Biochemist: Here are the two sequences. The target is an AMP-dependent synthetase/ligase domain-containing protein from Enterococcus, possibly just one domain of it.
Target: MMETITYSPLNLFTNFQEAAANFSETPIIFDEPLSAFPELGLETTYKKCCESVLKRAYQLAHLGVKSGDKVIIYKSSAFDTYLLAVSVSYLGAVPVMTSYHLPTTTMEVFIDRLEDPFILFDDETKKRVREISNGTKSKQIPNPWC
The binder is a 71-residue minibinder.
Starting design: MIEIEKFGDDEYELRLPGGARVIYRRKDVDKVRSFVEEVSSIADPFLVLAYLFQLWASGEVAPQKLRFRRD

Structure prediction before any mutation:
């Protein structure tokens, strides 16, 4: 069973922000737009990623994510999965990173264990999310919500 | 074990856990490889990325370019 990760000693937002300060102009290139961060386009910088992370944190707060909440990130592997975790961390919530290959039965266990978590998902996992038998015990947010 | 590809004359692309691909100059490649392999032995892919940002915050290595591909 995969353990829920708490990043108190590695504060995701603080480390992300400090790395951006050191390498703000380092280019970041995508082969295709990030579905959770389409405004970043195909070529961006670490500094612009920081700005978008804060915008997503605000949007998540508007949808009801609060400090201490558990937020499962169940989407295809891409850099926007990490950026979403940073956004969740900024709010004081707990990002729960999962492989998008995990079956619905594993997700059902996570939902029961985490007690009413949020679930961020994308087009690649949406069918599996619909198949989760205890899905009503979660608040499901589709990944491309800009 | 991470995959490494020559990206340019003095640039190497390291395929990191979580789908990240980061370009480093040769002088940084071995340190990043050793770091990622050590952290991966004790952590899931999410922690590897978090520790990489900690490494970058330290200034010990200089990422030249970050590339992200979907499989």
Where do they meet?

Structural biologist: Through the binder's second helix and fourth strand. The helix lays F46, L49, F53 and W56 against target residues that include F16, Y46, F79, Y82 and M97. The strand runs along the target's P27 to D31, pairing backbone to backbone, with L66 and F68 facing oily residues and R67, R69 and R70 near the acidic D31 and E32. Structures and verdicts on binding alike are computed; nothing here has been measured.

Biochemist: Start with G59N, just past the end of the binder's second helix. What does that swap do?

Structural biologist: It is predicted to weaken binding. G59 only grazes the target's N22, and the model of the N59 candidate is too uncertain to show new contacts. Perhaps the larger side chain is awkward where glycine had none. The starting design stays the running best.

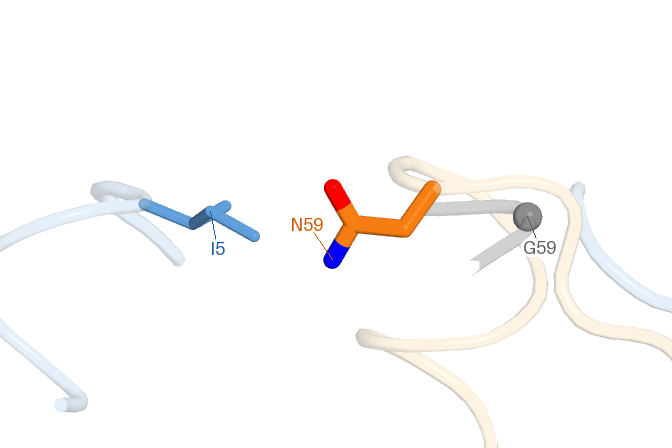
Close-up of G59N, with the old side chain gray, the new one orange and the target's I5 blue. In every panel, a dashed line is a polar contact in that particular model; some don't hold up in repeat predictions, and the text doesn't count them.

Biochemist: Next, a double swap: F46M on the helix and K65F on the strand.

Structural biologist: Together they are expected to weaken binding, so neither is kept. F46 sits against the target's Y82 and M97, and K65 lies along I29. No reliable new contacts can be read. One possible reason is the loss of an aromatic ring at 46, but the pair can't be separated.

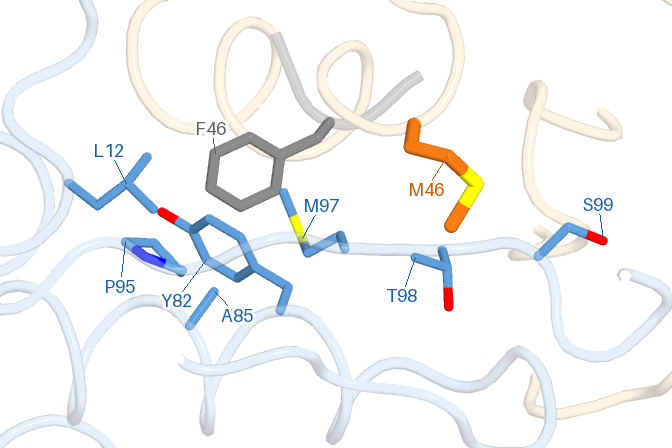
Close-up of F46M beside the target's L12, Y82, A85, P95, M97, T98 and S99.

Biochemist: What about Q64I with K65Y, neighbours at the start of the strand?

Structural biologist: Weaker binding is the prediction here too, and the running best is unchanged. Q64 makes only slight contact with the target's T26 and P27, while K65 rests on I29. The new side chains have no trustworthy placement. Both swaps remove polar character from the strand's edge, which may hurt, though nothing shows which matters more.

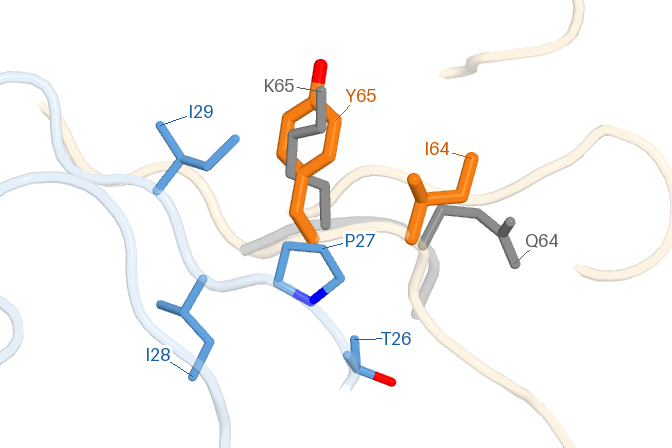
Close-up of K65Y and Q64I near the target's T26, P27, I28 and I29.

Biochemist: Back to the helix, with F46Y and L49A in one candidate.

Structural biologist: Binding is predicted to weaken by a large margin, and both swaps are dropped. F46 packs against the target's Y82 and M97, and L49 also leans on Y82. The likely trouble is a hydroxyl added at one oily contact and bulk removed at the other. The model gives no dependable new contacts, and the two effects stay tangled.

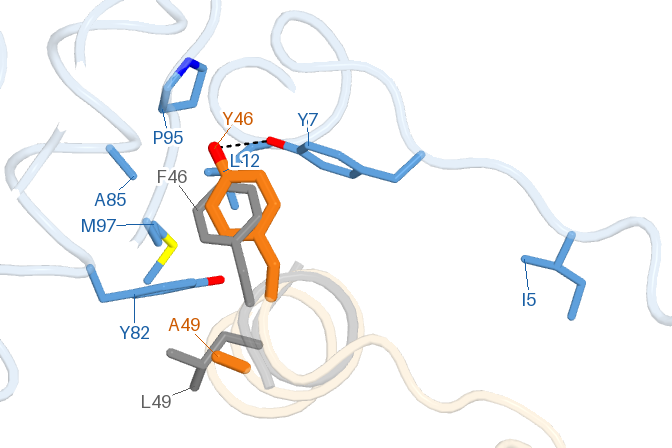
Close-up of F46Y and L49A with the target's I5, Y7, L12, Y82, A85, P95 and M97.

Biochemist: Now two strand positions at once: L66Y and F68L.

Structural biologist: This pair is modelled to weaken binding and isn't carried forward. L66 covers the target's I28 and Y46, and F68 covers I28, F30 and F79; both also pair through their backbones with the target strand. The new complex isn't predicted clearly enough to say what survives. A change of size at both oily positions may spoil the fit.

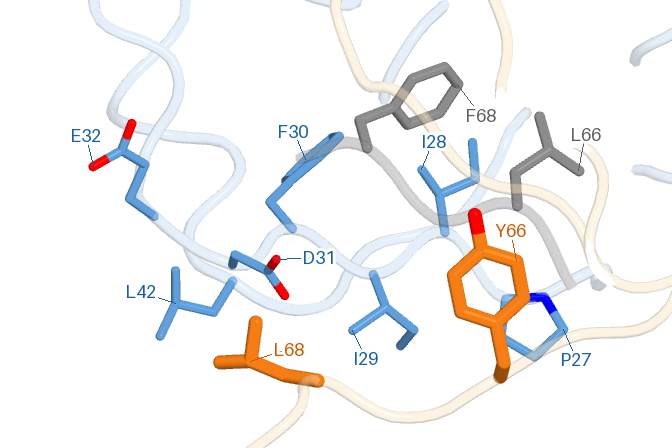
Close-up of L66Y and F68L, laid onto the earlier design's pose, with the target's P27, I28, I29, F30, D31, E32 and L42.

Biochemist: Does F68V, combined with S58T at the end of the helix, change anything?

Structural biologist: Hardly: predicted binding is about the same, and the running best stands. V68 still packs on the target's F30 and F79 and keeps its backbone bond to D31, but loses I28 and the backbone bond to I29. S58 had only a faint contact with N22, and T58 holds none steadily. Elsewhere, F46 reaches A78 and S99, while Y51 loses L10. Those gains and losses may roughly cancel.

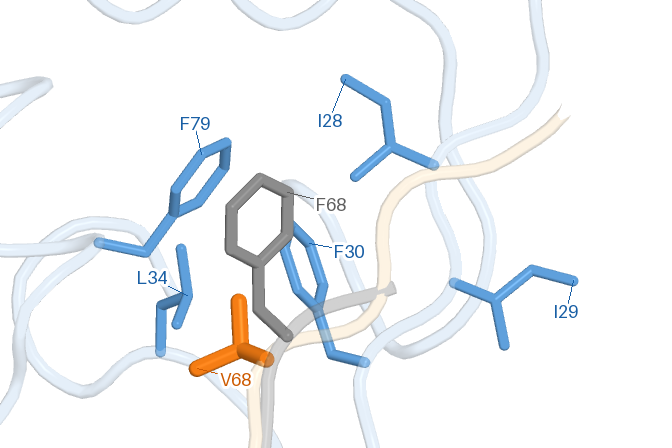
Close-up of F68V with the target's I28, I29, F30, L34 and F79.

Biochemist: And F68M, as a single swap?

Structural biologist: It is predicted to weaken binding, and this time one residue answers for it. F68 sits on the target's I28, F30 and F79. Methionine is oily too, but long and flexible, which may suit this strand position poorly. Its own contacts can't be read with confidence. F68 stays.

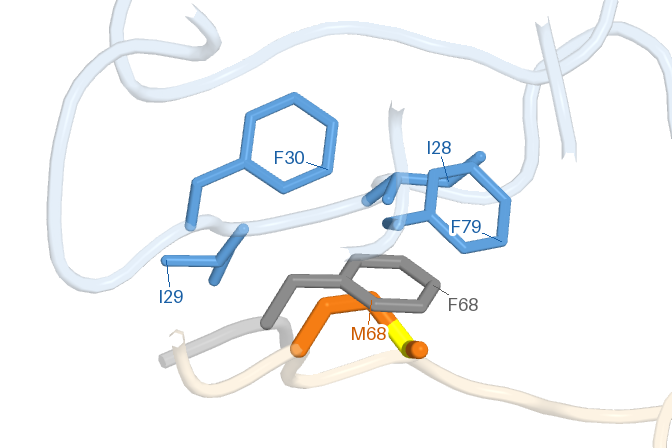
Close-up of F68M with the target's I28, I29, F30 and F79.

Biochemist: Try R70K, in the loop after the strand.

Structural biologist: No real change in binding is predicted, so R70 remains. Arginine forms a salt bridge with the target's E32 and a hydrogen bond to S76. K70 keeps the salt bridge and loses the bond to S76. The retained positive charge probably accounts for most of the tolerance.

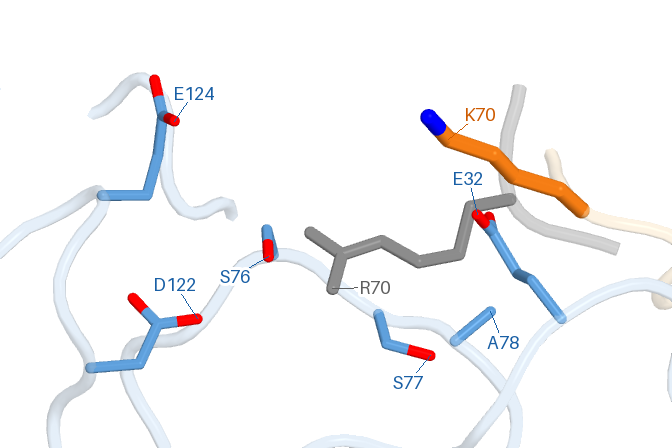
Close-up of R70K with the target's E32, S76, S77, A78, D122 and E124.

Biochemist: F53 is in the middle of the helix's contact face. What does F53M do?

Structural biologist: Weaken binding, by the prediction. F53 nestles among the target's F16, Y46, F79 and Y82, three of them aromatic besides Y46 itself being a fourth ring. Methionine brings no ring to that cluster, a plausible cause, though its new contacts are unclear. F53 is retained.

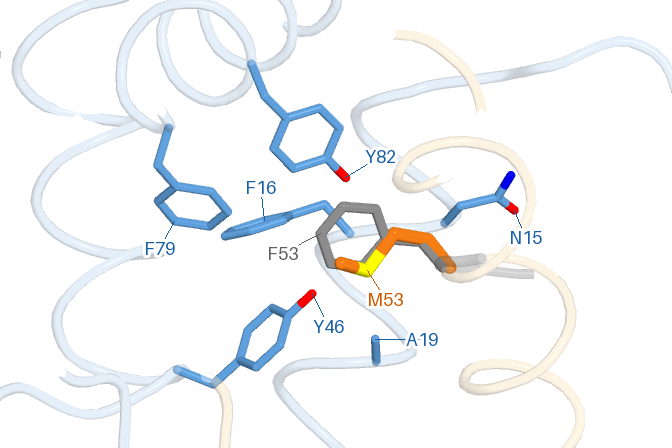
Close-up of F53M with the target's N15, F16, A19, Y46, F79 and Y82.

Biochemist: Another strand pair, Q64R and F68Y?

Structural biologist: Binding is again expected to weaken, and neither swap is kept. Q64 just brushes the target's T26 and P27; F68 packs on I28, F30 and F79. Tyrosine would bring a hydroxyl towards that oily patch, which may be unwelcome, but R64 could share the blame. The model leaves the new contacts unresolved.

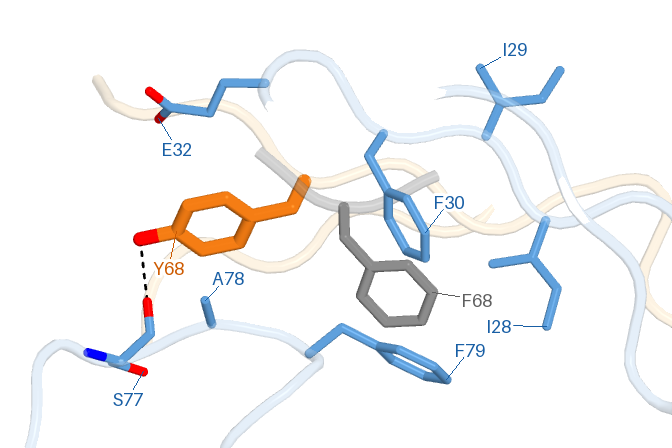
Close-up of F68Y with the target's I28, I29, F30, E32, S77, A78 and F79.

Biochemist: How about F53N together with R70A?

Structural biologist: The pair is predicted to weaken binding, leaving the running best as it was. F53 gives up its ring among F16, Y46, F79 and Y82, and R70 gives up the charge that meets the target's E32. Either loss could matter, and this candidate can't say which does. Its new contacts are not dependable.

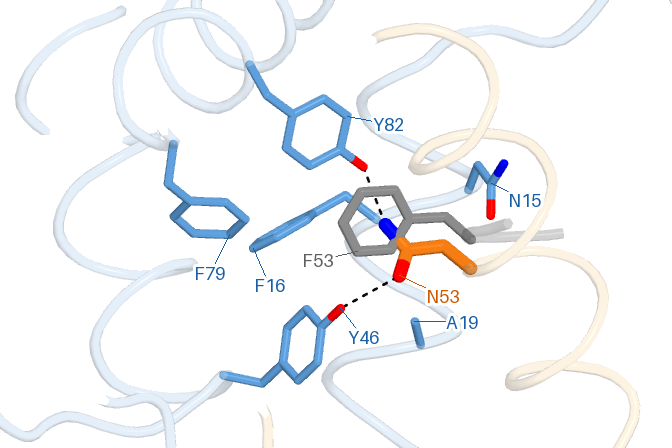
Close-up of F53N with the target's N15, F16, A19, Y46, F79 and Y82.

Biochemist: A57I puts a larger side chain on the helix.

Structural biologist: Predicted binding weakens, and A57 stays. That alanine packs on the target's E18, and its backbone bonds to N22. Isoleucine is probably too bulky for such a close approach, although no reliable placement shows the clash directly.

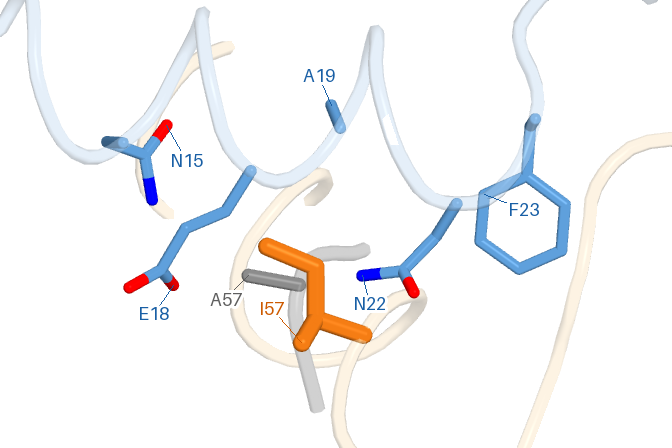
Close-up of A57I with the target's N15, E18, A19, N22 and F23.

Biochemist: What of R67P, within the strand?

Structural biologist: That swap is predicted to weaken binding and is set aside. R67 packs on the target's I29 and forms a salt bridge with D31. Proline has no charge to offer D31, and it often disrupts strands; either could explain the result. The new contacts remain uncertain.

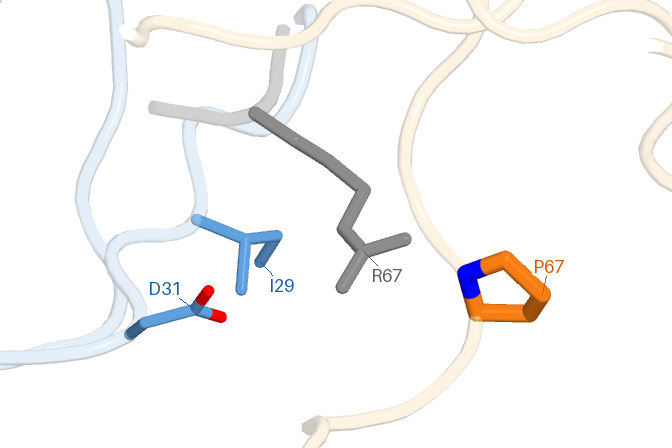
Close-up of R67P, laid onto the earlier design's pose, with the target's I29 and D31.

Biochemist: Return to position 53, now with F53H.

Structural biologist: This one is predicted to strengthen binding by a large margin, and it becomes the running best. H53 packs on the target's N15, A19 and Y46 and hydrogen-bonds to N15 and Y46. Some backbone bonds disappear, from W56 and A57 to N22 and from P63 to T26. A ring that is also polar seems to suit this spot, where methionine has no ring and asparagine, tested alongside R70A, is polar but smaller.

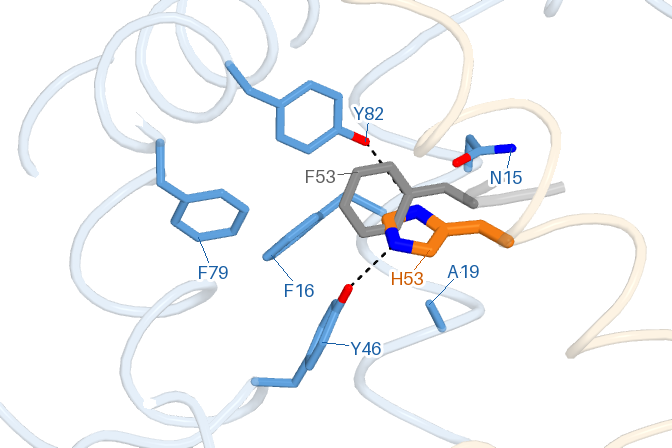
Close-up of F53H with the target's N15, F16, A19, Y46, F79 and Y82.

Biochemist: With H53 in place, what does F68I do?

Structural biologist: Binding is again predicted to strengthen greatly, so I68 joins H53 in the running best. Its own contacts barely change: it packs on the target's F30 and F79 and keeps its backbone bonds to I29 and D31, as F68 did. L66 now also touches F79. Isoleucine's branched shape generally suits strands, but these contacts don't explain so large a gain.

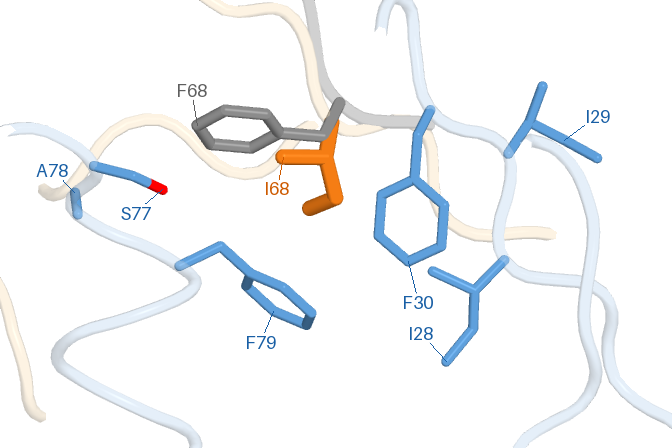
Close-up of F68I with the target's I28, I29, F30, S77, A78 and F79.

Biochemist: And W56F with Q64E, added to H53 and I68?

Structural biologist: The pair is predicted to strengthen binding plainly, and both swaps are carried forward. F56 keeps the target's F23 and Y46, adds A19, and its backbone bonds to N22. H53 gains a hydrogen bond to Y82. E64 still makes only faint contact with T26 and P27. The smaller ring may fit more closely, but the two swaps were never separated.

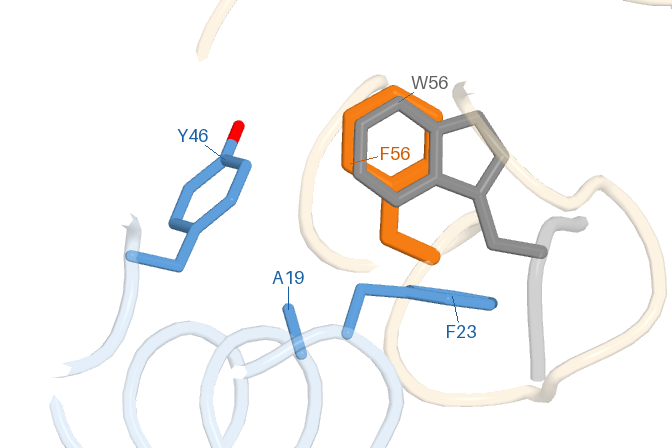
Close-up of W56F with the target's A19, F23 and Y46.

Biochemist: So which design ends up best?

Structural biologist: This last candidate, carrying F53H, W56F, Q64E and F68I. It is predicted to bind far more strongly than the starting design.
Final design: MIEIEKFGDDEYELRLPGGARVIYRRKDVDKVRSFVEEVSSIADPFLVLAYLHQLFASGEVAPEKLRIRRD

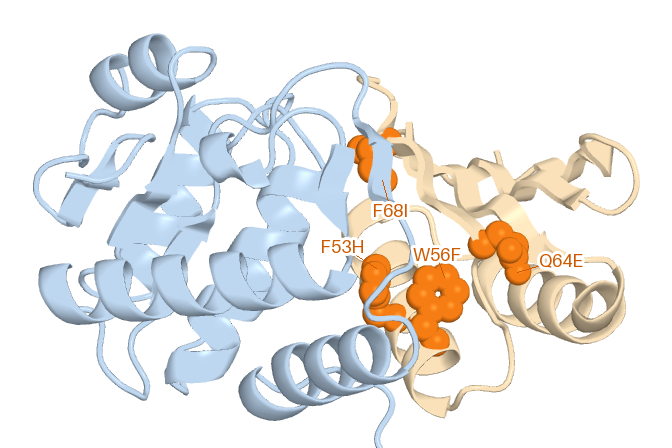
The whole final complex, with the target pale blue, the binder pale orange and the side chains that differ from the start shown as orange spheres.

Biochemist: What does this target want from a binder?

Structural biologist: On the helix, the predictions favor an oily face with one polar ring in it. F46 and L49 cover the target's F79, Y82 and M97, and the candidates that changed them fared worse, though always in pairs. Position 53 favors histidine, which bonds to Y46 and Y82 in the final model; phenylalanine is weaker there, and methionine weaker still. Position 56 takes an aromatic ring, with phenylalanine possibly better than tryptophan. A57 should stay small, and G59 is best left as glycine.

Biochemist: And the strand?

Structural biologist: It should keep its backbone pairing with P27, I29 and D31. L66 is best left alone on present evidence, which is one paired test. Position 68 favors isoleucine; valine is tolerated, methionine is not, and leucine and tyrosine did poorly only in company. K65 also looks worth keeping, with the same caveat. Position 64 touches little, so its glutamate is an open question.

Near D31 and E32, positive charge is the sensible choice. Lysine can replace arginine at 70, and proline at 67 should be avoided. All of this is what the predictions favor, and whether any of these designs really binds is unknown.